Target, the CobE/GbiG C-terminal domain-containing protein from Alphaproteobacteria: MIAGIGFKSTVTITSFNELFESYIKRYSAFTVATSKEKAINAVFLKFVSTNHLKLVQIEEDAIYNIITPTVSHLSKKFKNVGSFCEAAALAAGGSASKIICERKISSDRLATIAIAETDGD

Starting minibinder: QAARPYRYEVTRIRDDETRVEVPALRRLARRRGLSVADAAVMYRPEDGRYEWIVGIFRGNEVTPVAAVGATLEEAIDAGIRALAEALARQ

Here is the predicted structure of the unmutated complex.
């Protein structure tokens, strides 16, 4: 299980803790994925460290190819994926992964999550 | 003998967040095929402590490194030690 996570620059630890309690624990999705740009965010890294999560960064091009359909293999497999967090989960999960929890948003609207099931689950 | 202190530069980003650059550790990481972002030191008003956090990047994997201190300088010193140690284990 992989949790794809997106967030605004104004995100708080409370935003992430809500998604942890509501989705990460529920799906046992203790590997989290986001873009390289977002993986340097201090609040996010604190969240990852505090909860002992495994963090995987995804190149922005890999996420972009899923969201913006192109001739890429991943874009054709995952057509109709329009959210960053779903694309990040699928990119980290690889070609055999599928979304089992579609995009959810924190109550403060600062963070999003989606869960992908991987072949090695 | 004590290890030589690393030089670092600080930039205040917000009232509760300071960015810390440690060029020698960034260069050490690069020599080992790793990447290290600038560290953040965040003030926690709940207990009055300072928390250091930074990521070590190896390909797609990111390892967070955290440390805590009673002052900004103590959190930086603890964070630099923790980062240097984490890089040595890579």
């Amino acid at each position: 299980m992989i949790a794809g996570i997106g967030f605004k620059s104004t995100v708080t630890i409370t935003s992430f803790n809500e998604l942890f309690e509501s989705y990460i624990k529920r799906y046992s999705a203790f590997t989290v994925a986001t873009s390289k740009e977002k993986a340097i965010n201090a609040v996010f890294l604190k969240f990852v460290s505090t909860n002992h999560l495994k963090l995987v960064q995804i190149e922005e091009d890999a996420i972009y190819n899923i969201i913006t359909p192109t001739v890429s293999h991943l874009s054709k497999k995952f057509k109709n994926v329009g959210s960053f967090c779903e694309a990040a989960a699928l990119a980290a999960g690889g070609s055999a992964s599928k979304i089992i929890c579609e995009r959810k948003i924190s109550s403060d609207r600062l963070a999003t999550i989606a869960i992908a099931e991987t072949d090695g689950d | 003998q004590a290890a030589r202190p690393y030089r670092y530069e600080v930039t205040r980003i917000r009232d509760d967040e300071t960015r810390v650059e440690v060029p020698a550790l960034r260069r050490l990481a690069r020599r080992r095929g790793l990447s290290v972002a600038d560290a953040a030191v965040m003030y926690r008003p709940e207990d009055g402590r300072y928390e250091w956090i930074v990521g070590i990047f190896r390909g797609n994997e990111v390892t967070p490194v955290a440390a805590v201190g009673a002052t900004l300088e103590e959190a930086i010193d603890a964070g630099i030690r923790a980062l240097a140690e984490a890089l040595a284990r890579q």

All structures and all gains, losses and neutral effects described here were computed rather than measured.

## Variant 1: A66V

With A66V, the binder was predicted to bind much more strongly than the starting sequence. Binder position 66, on strand 5, only grazed target Ser49 as either alanine or valine. Elsewhere, binder Glu61 gained packing on target Lys54, and binder Pro64 on target Val48. Valine favors β-structure and may have steadied this strand. The mutation was carried forward into the parent sequence.

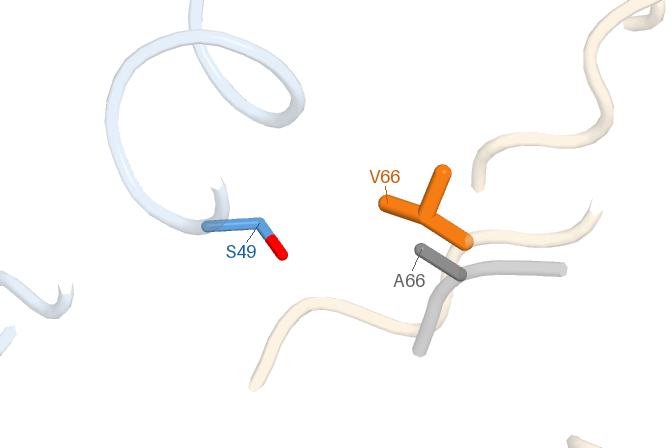
A66V beside target Ser49, with the old side chain in gray, the new one in orange and the target in blue. Each close-up shows one of several predicted models, with close polar atoms joined by dashes; the text goes by what most predictions agree on, which may be fewer bonds.

## Variant 2: E51Y

Applied to the parent sequence, E51Y was predicted to be highly detrimental to binding. Binder Glu51, on strand 4, had packed against target Lys46 and formed a salt bridge with it. Tyrosine lacks the negative charge, which may explain why the variant could not be placed reliably on the target.

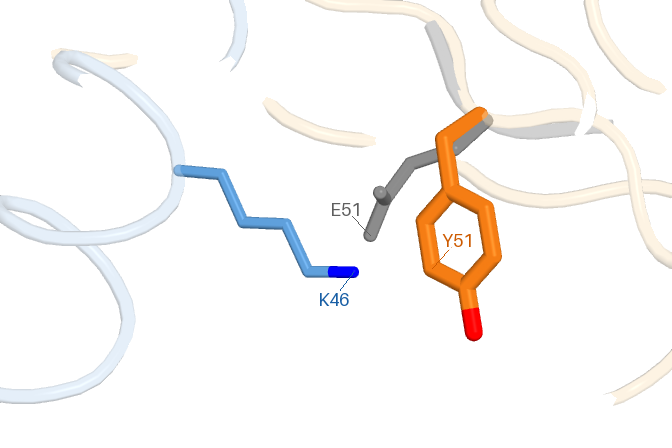
E51Y overlaid on the parent's pose, with target Lys46.

## Variant 3: V10T

For V10T, predicted affinity was higher than for the parent sequence. Neither side chain at this position on binder strand 1 made a lasting target contact, and binder Glu61 lost its packing on target Lys54, so the contacts did not explain the gain. V10T joined A66V in the parent sequence.

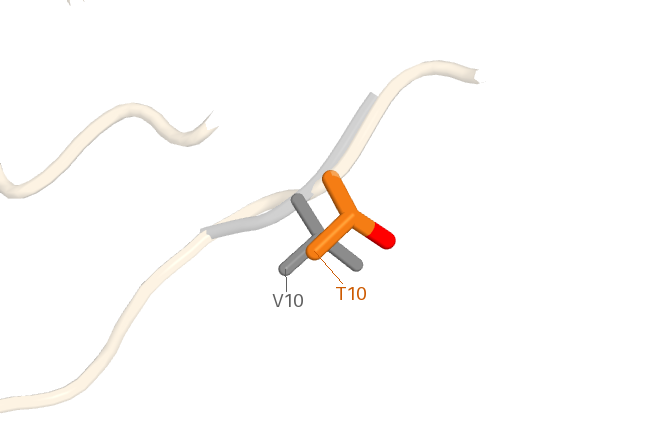
V10T, with no target residue near enough to be drawn.

## Variant 4: E51Y

E51Y was evaluated again, now alongside V10T, and was predicted to bind much more weakly than the parent sequence. The mutation again removed the salt-bridge partner of target Lys46, and no dependable binding mode emerged.

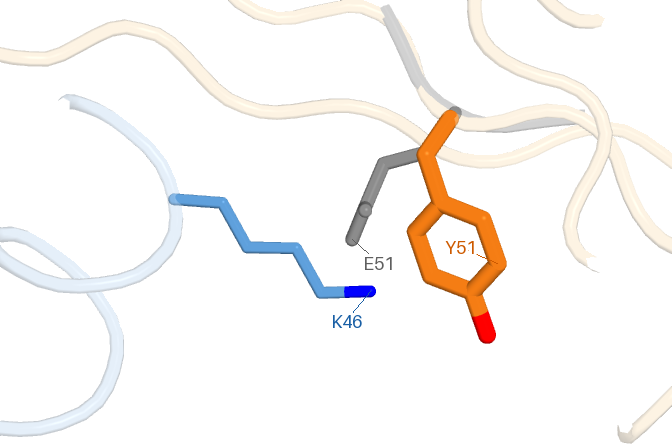
E51Y superimposed on the updated parent's pose, beside target Lys46.

## Variant 5: M42H

M42H was predicted to harm binding severely. Binder Met42, on strand 3, had rested against Ala42 and Val43 of a target helix, whereas the variant's placement was uncertain. A rigid, polar imidazole probably suited this nonpolar patch less well than flexible methionine.

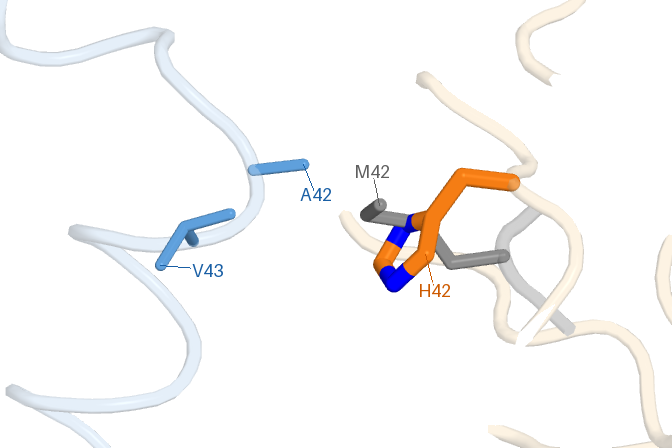
M42H with target Ala42 and Val43.

## Variant 6: G59L

The computed affinity of G59L was far below that of the parent sequence. Binder Gly59, in the loop between strands 4 and 5, had made a backbone hydrogen bond to target Gln57. The variant had no well-defined pose, possibly because this turn needed a backbone conformation that glycine adopts more easily.

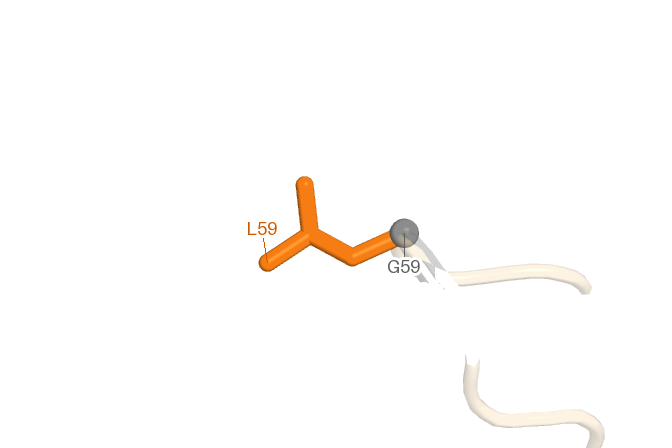
G59L, with no target residue within drawing range.

## Variant 7: G59T

The G59T binder was predicted to bind far more weakly than the parent sequence. No reliable complex remained to support the loop's hydrogen bond to target Gln57. Small, polar threonine thus behaved like leucine, suggesting that backbone geometry mattered more than side-chain polarity.

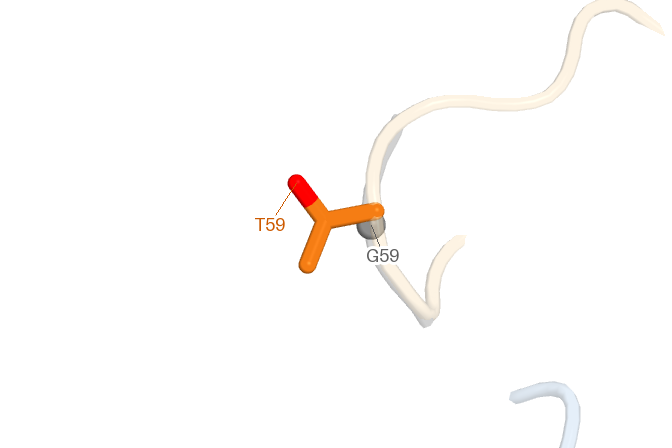
G59T, with no target residue close enough to appear.

## Variant 8: F57W

Introducing F57W was predicted to be very unfavorable for binding. Binder Phe57, on strand 4, had lain against target Ala39, Ile40 and Gln57. With tryptophan, the binder's position became uncertain, perhaps because the larger indole did not fit among these residues.

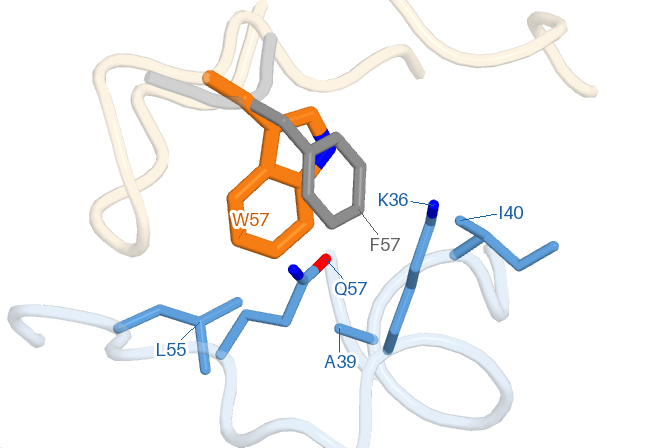
F57W among target Lys36, Ala39, Ile40, Leu55 and Gln57.

## Variant 9: F57Y

F57Y had lower predicted affinity than the parent sequence. Binder Tyr57 still packed against target Ala39 and Ile40 and added a hydrogen bond to the Ala39 backbone, but lost the packing on target Gln57. The new bond apparently did not repay that loss or the cost of taking a hydroxyl out of water.

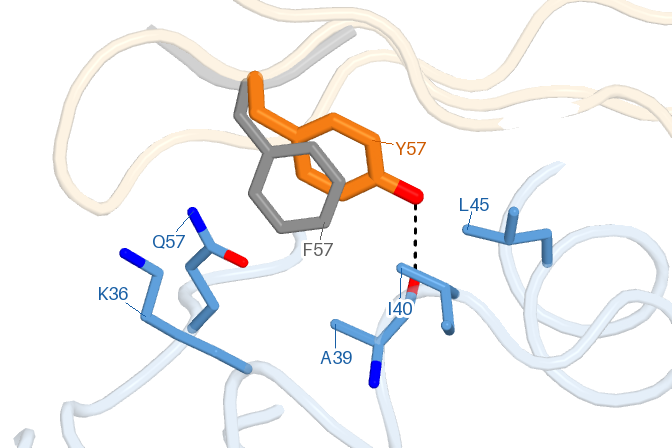
F57Y among target Lys36, Ala39, Ile40, Leu45 and Gln57.

## Variant 10: R44I

With R44I, the binder was expected to bind much more weakly than the parent sequence. At this position on binder strand 3, both arginine and isoleucine made only marginal contact with target Lys46. Removing a positive charge near a lysine would ordinarily relieve repulsion, so the contacts left the loss unexplained.

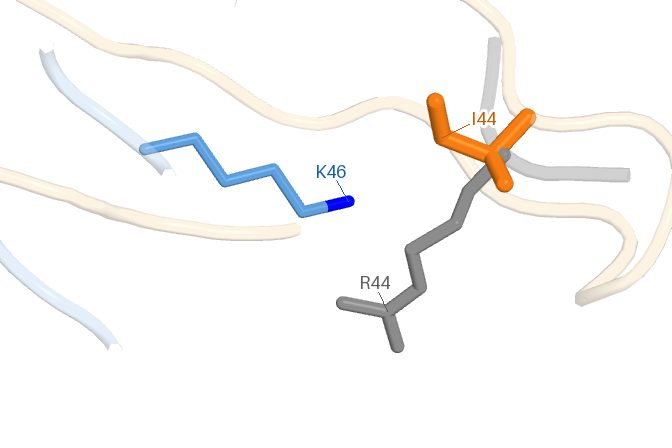
R44I beside target Lys46.

## Variant 11: E61L

Applied to the parent sequence, E61L was predicted to be detrimental to binding. Binder Glu61, on strand 5, had only brushed target Lys54 and Leu55, whereas leucine packed against Lys54. The added packing may have been worth less than a loose attraction between glutamate and that lysine.

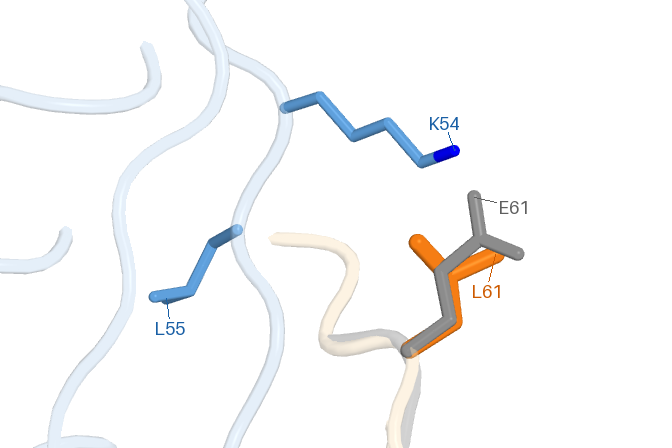
E61L with target Lys54 and Leu55.

## Variant 12: E51T

For E51T, modelled affinity was much lower than for the parent sequence. Short, uncharged threonine could not reproduce the salt bridge from binder Glu51 to target Lys46, and no trustworthy pose was found. This suggested that bulk alone had not caused the tyrosine result.

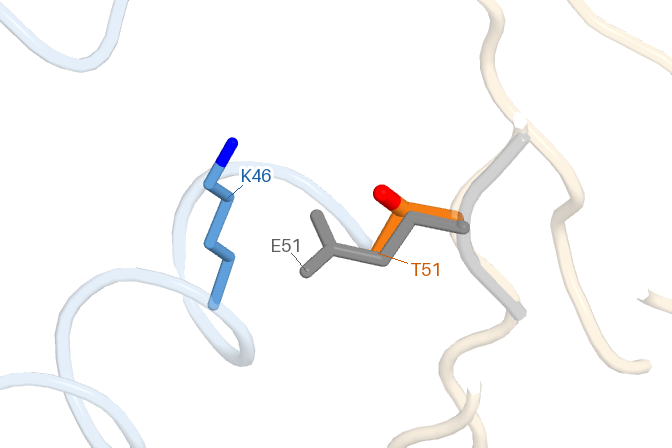
E51T overlaid on the parent's pose, with target Lys46.

## Variant 13: E61M

The E61M binder was predicted to bind more weakly than the parent sequence. Like leucine, methionine replaced the glancing contacts of binder Glu61 with packing on target Lys54. Both results were consistent with a preference for negative charge near this lysine.

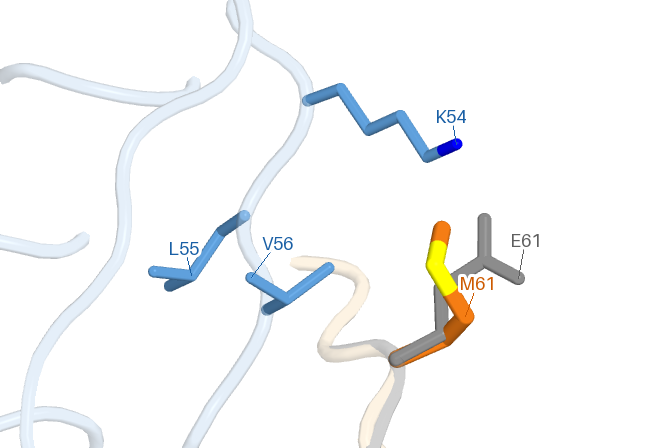
E61M with target Lys54, Leu55 and Val56.

## Variant 14: N60R

N60R was predicted to be beneficial for binding. In the binder loop before strand 5, Arg60 kept the backbone-to-backbone hydrogen bond that Asn60 had made with target Gln57, and added a hydrogen bond to the backbone of target Ala92. The longer reach of arginine probably provided this extra anchor. The mutation was added to the parent sequence.

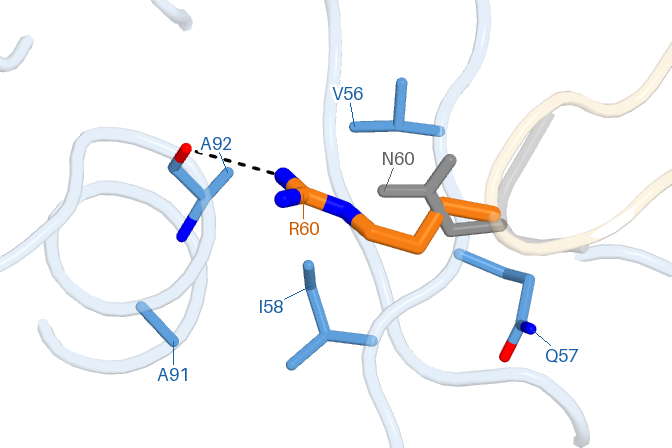
N60R with target Val56, Gln57, Ile58, Ala91 and Ala92.

## Variant 15: P64G

The predicted affinity of P64G fell far below that of the parent sequence. Binder Pro64, on strand 5, had sat against the helical target residues Leu45, Val48 and Ser49, whereas the variant could not be positioned with confidence. Glycine removed the nonpolar ring and freed the backbone, and either change could have contributed.

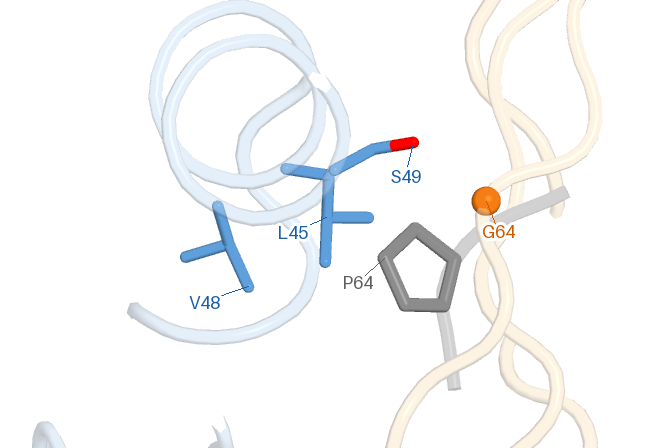
P64G with target Leu45, Val48 and Ser49.

## Variant 16: E9R

With E9R, the binder was predicted to bind about as strongly as the parent sequence. Neither residue at this site on binder strand 1 touched the target consistently, which probably explained why the charge reversal was tolerated. The mutation was not retained.

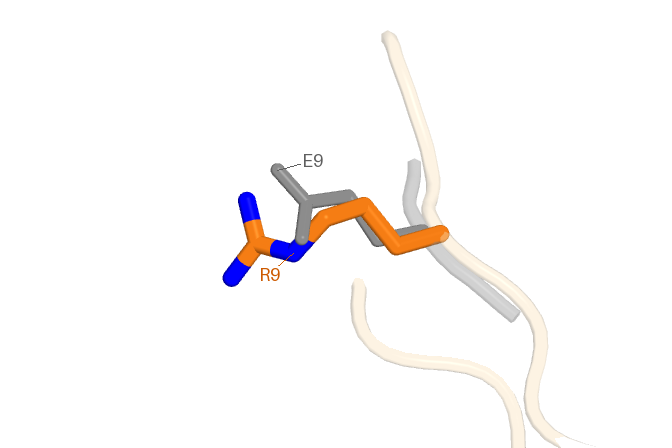
E9R, with no target residue near enough to be shown.

## Variant 17: E51W

Applied to the parent sequence, E51W was predicted to be strongly detrimental to binding. Tryptophan packed against target Ala42 and Lys46, but the salt bridge was gone and the binder shifted. Binder Pro64 gained a backbone hydrogen bond to target Ser49, and binder Val66 met target Leu45 and Lys46. Meanwhile, binder Ala37, Met42 and Arg44 drew away from target Ile40, Ala42 and Lys46, respectively. The new contacts apparently could not make up for the lost charge pair and packing.

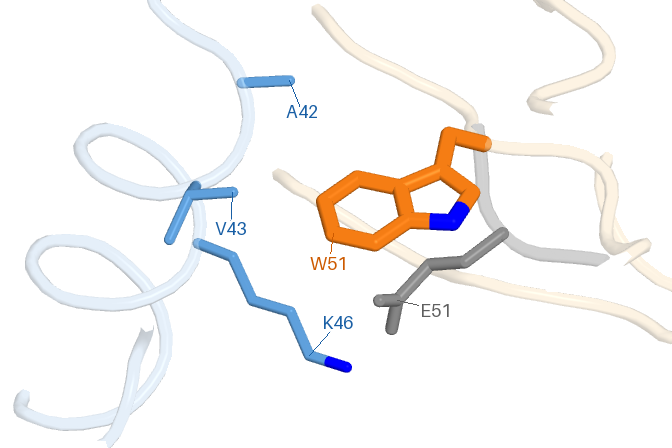
E51W with target Ala42, Val43 and Lys46.

## Final design and target preferences

The best design, A66V/V10T/N60R, was predicted to bind much more strongly than the starting minibinder, and its interface was modelled with confidence.

Final sequence: QAARPYRYETTRIRDDETRVEVPALRRLARRRGLSVADAAVMYRPEDGRYEWIVGIFRGREVTPVVAVGATLEEAIDAGIRALAEALARQ

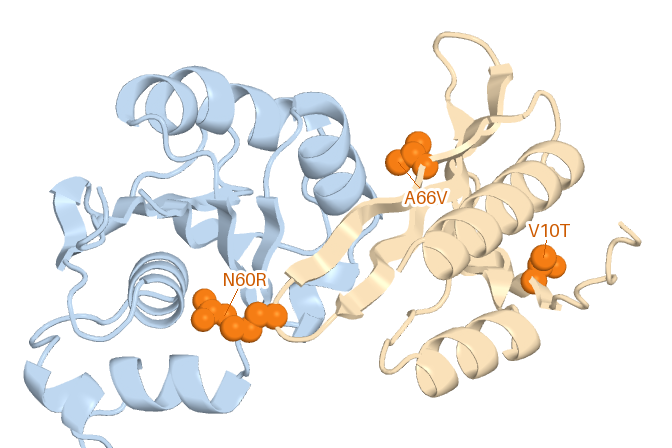
The final complex, with the target in pale blue, the binder in pale orange and the A66V/V10T/N60R side chains as orange spheres.

Along the target's helical surface from Lys36 to Ser49, the predictions favored a binder with Glu51 paired to target Lys46, surrounded by well-fitted nonpolar side chains: flexible Met42, aromatic Phe57 and compact Pro64. Binder Ala37 and Ile53 also packed there but were not varied. Along the target strand, backbone hydrogen bonds tied binder Gly59 and Arg60 to target Gln57, and binder Val62 to target Leu55. Glycine was preferred at binder position 59, and at position 60 a long hydrogen-bond donor that reached target Ala92. Binder Val66, Thr10, Arg44 and Glu61 were also favored despite little or no direct contact.

The changes to avoid in the binder, according to the predictions, were removing the charge at position 44, 51 or 61, enlarging Phe57, placing histidine at 42, giving Gly59 a side chain and replacing Pro64 with glycine. New contacts at positions 51, 57 and 61 did not improve predicted binding when they came at the cost of an existing charge or contact.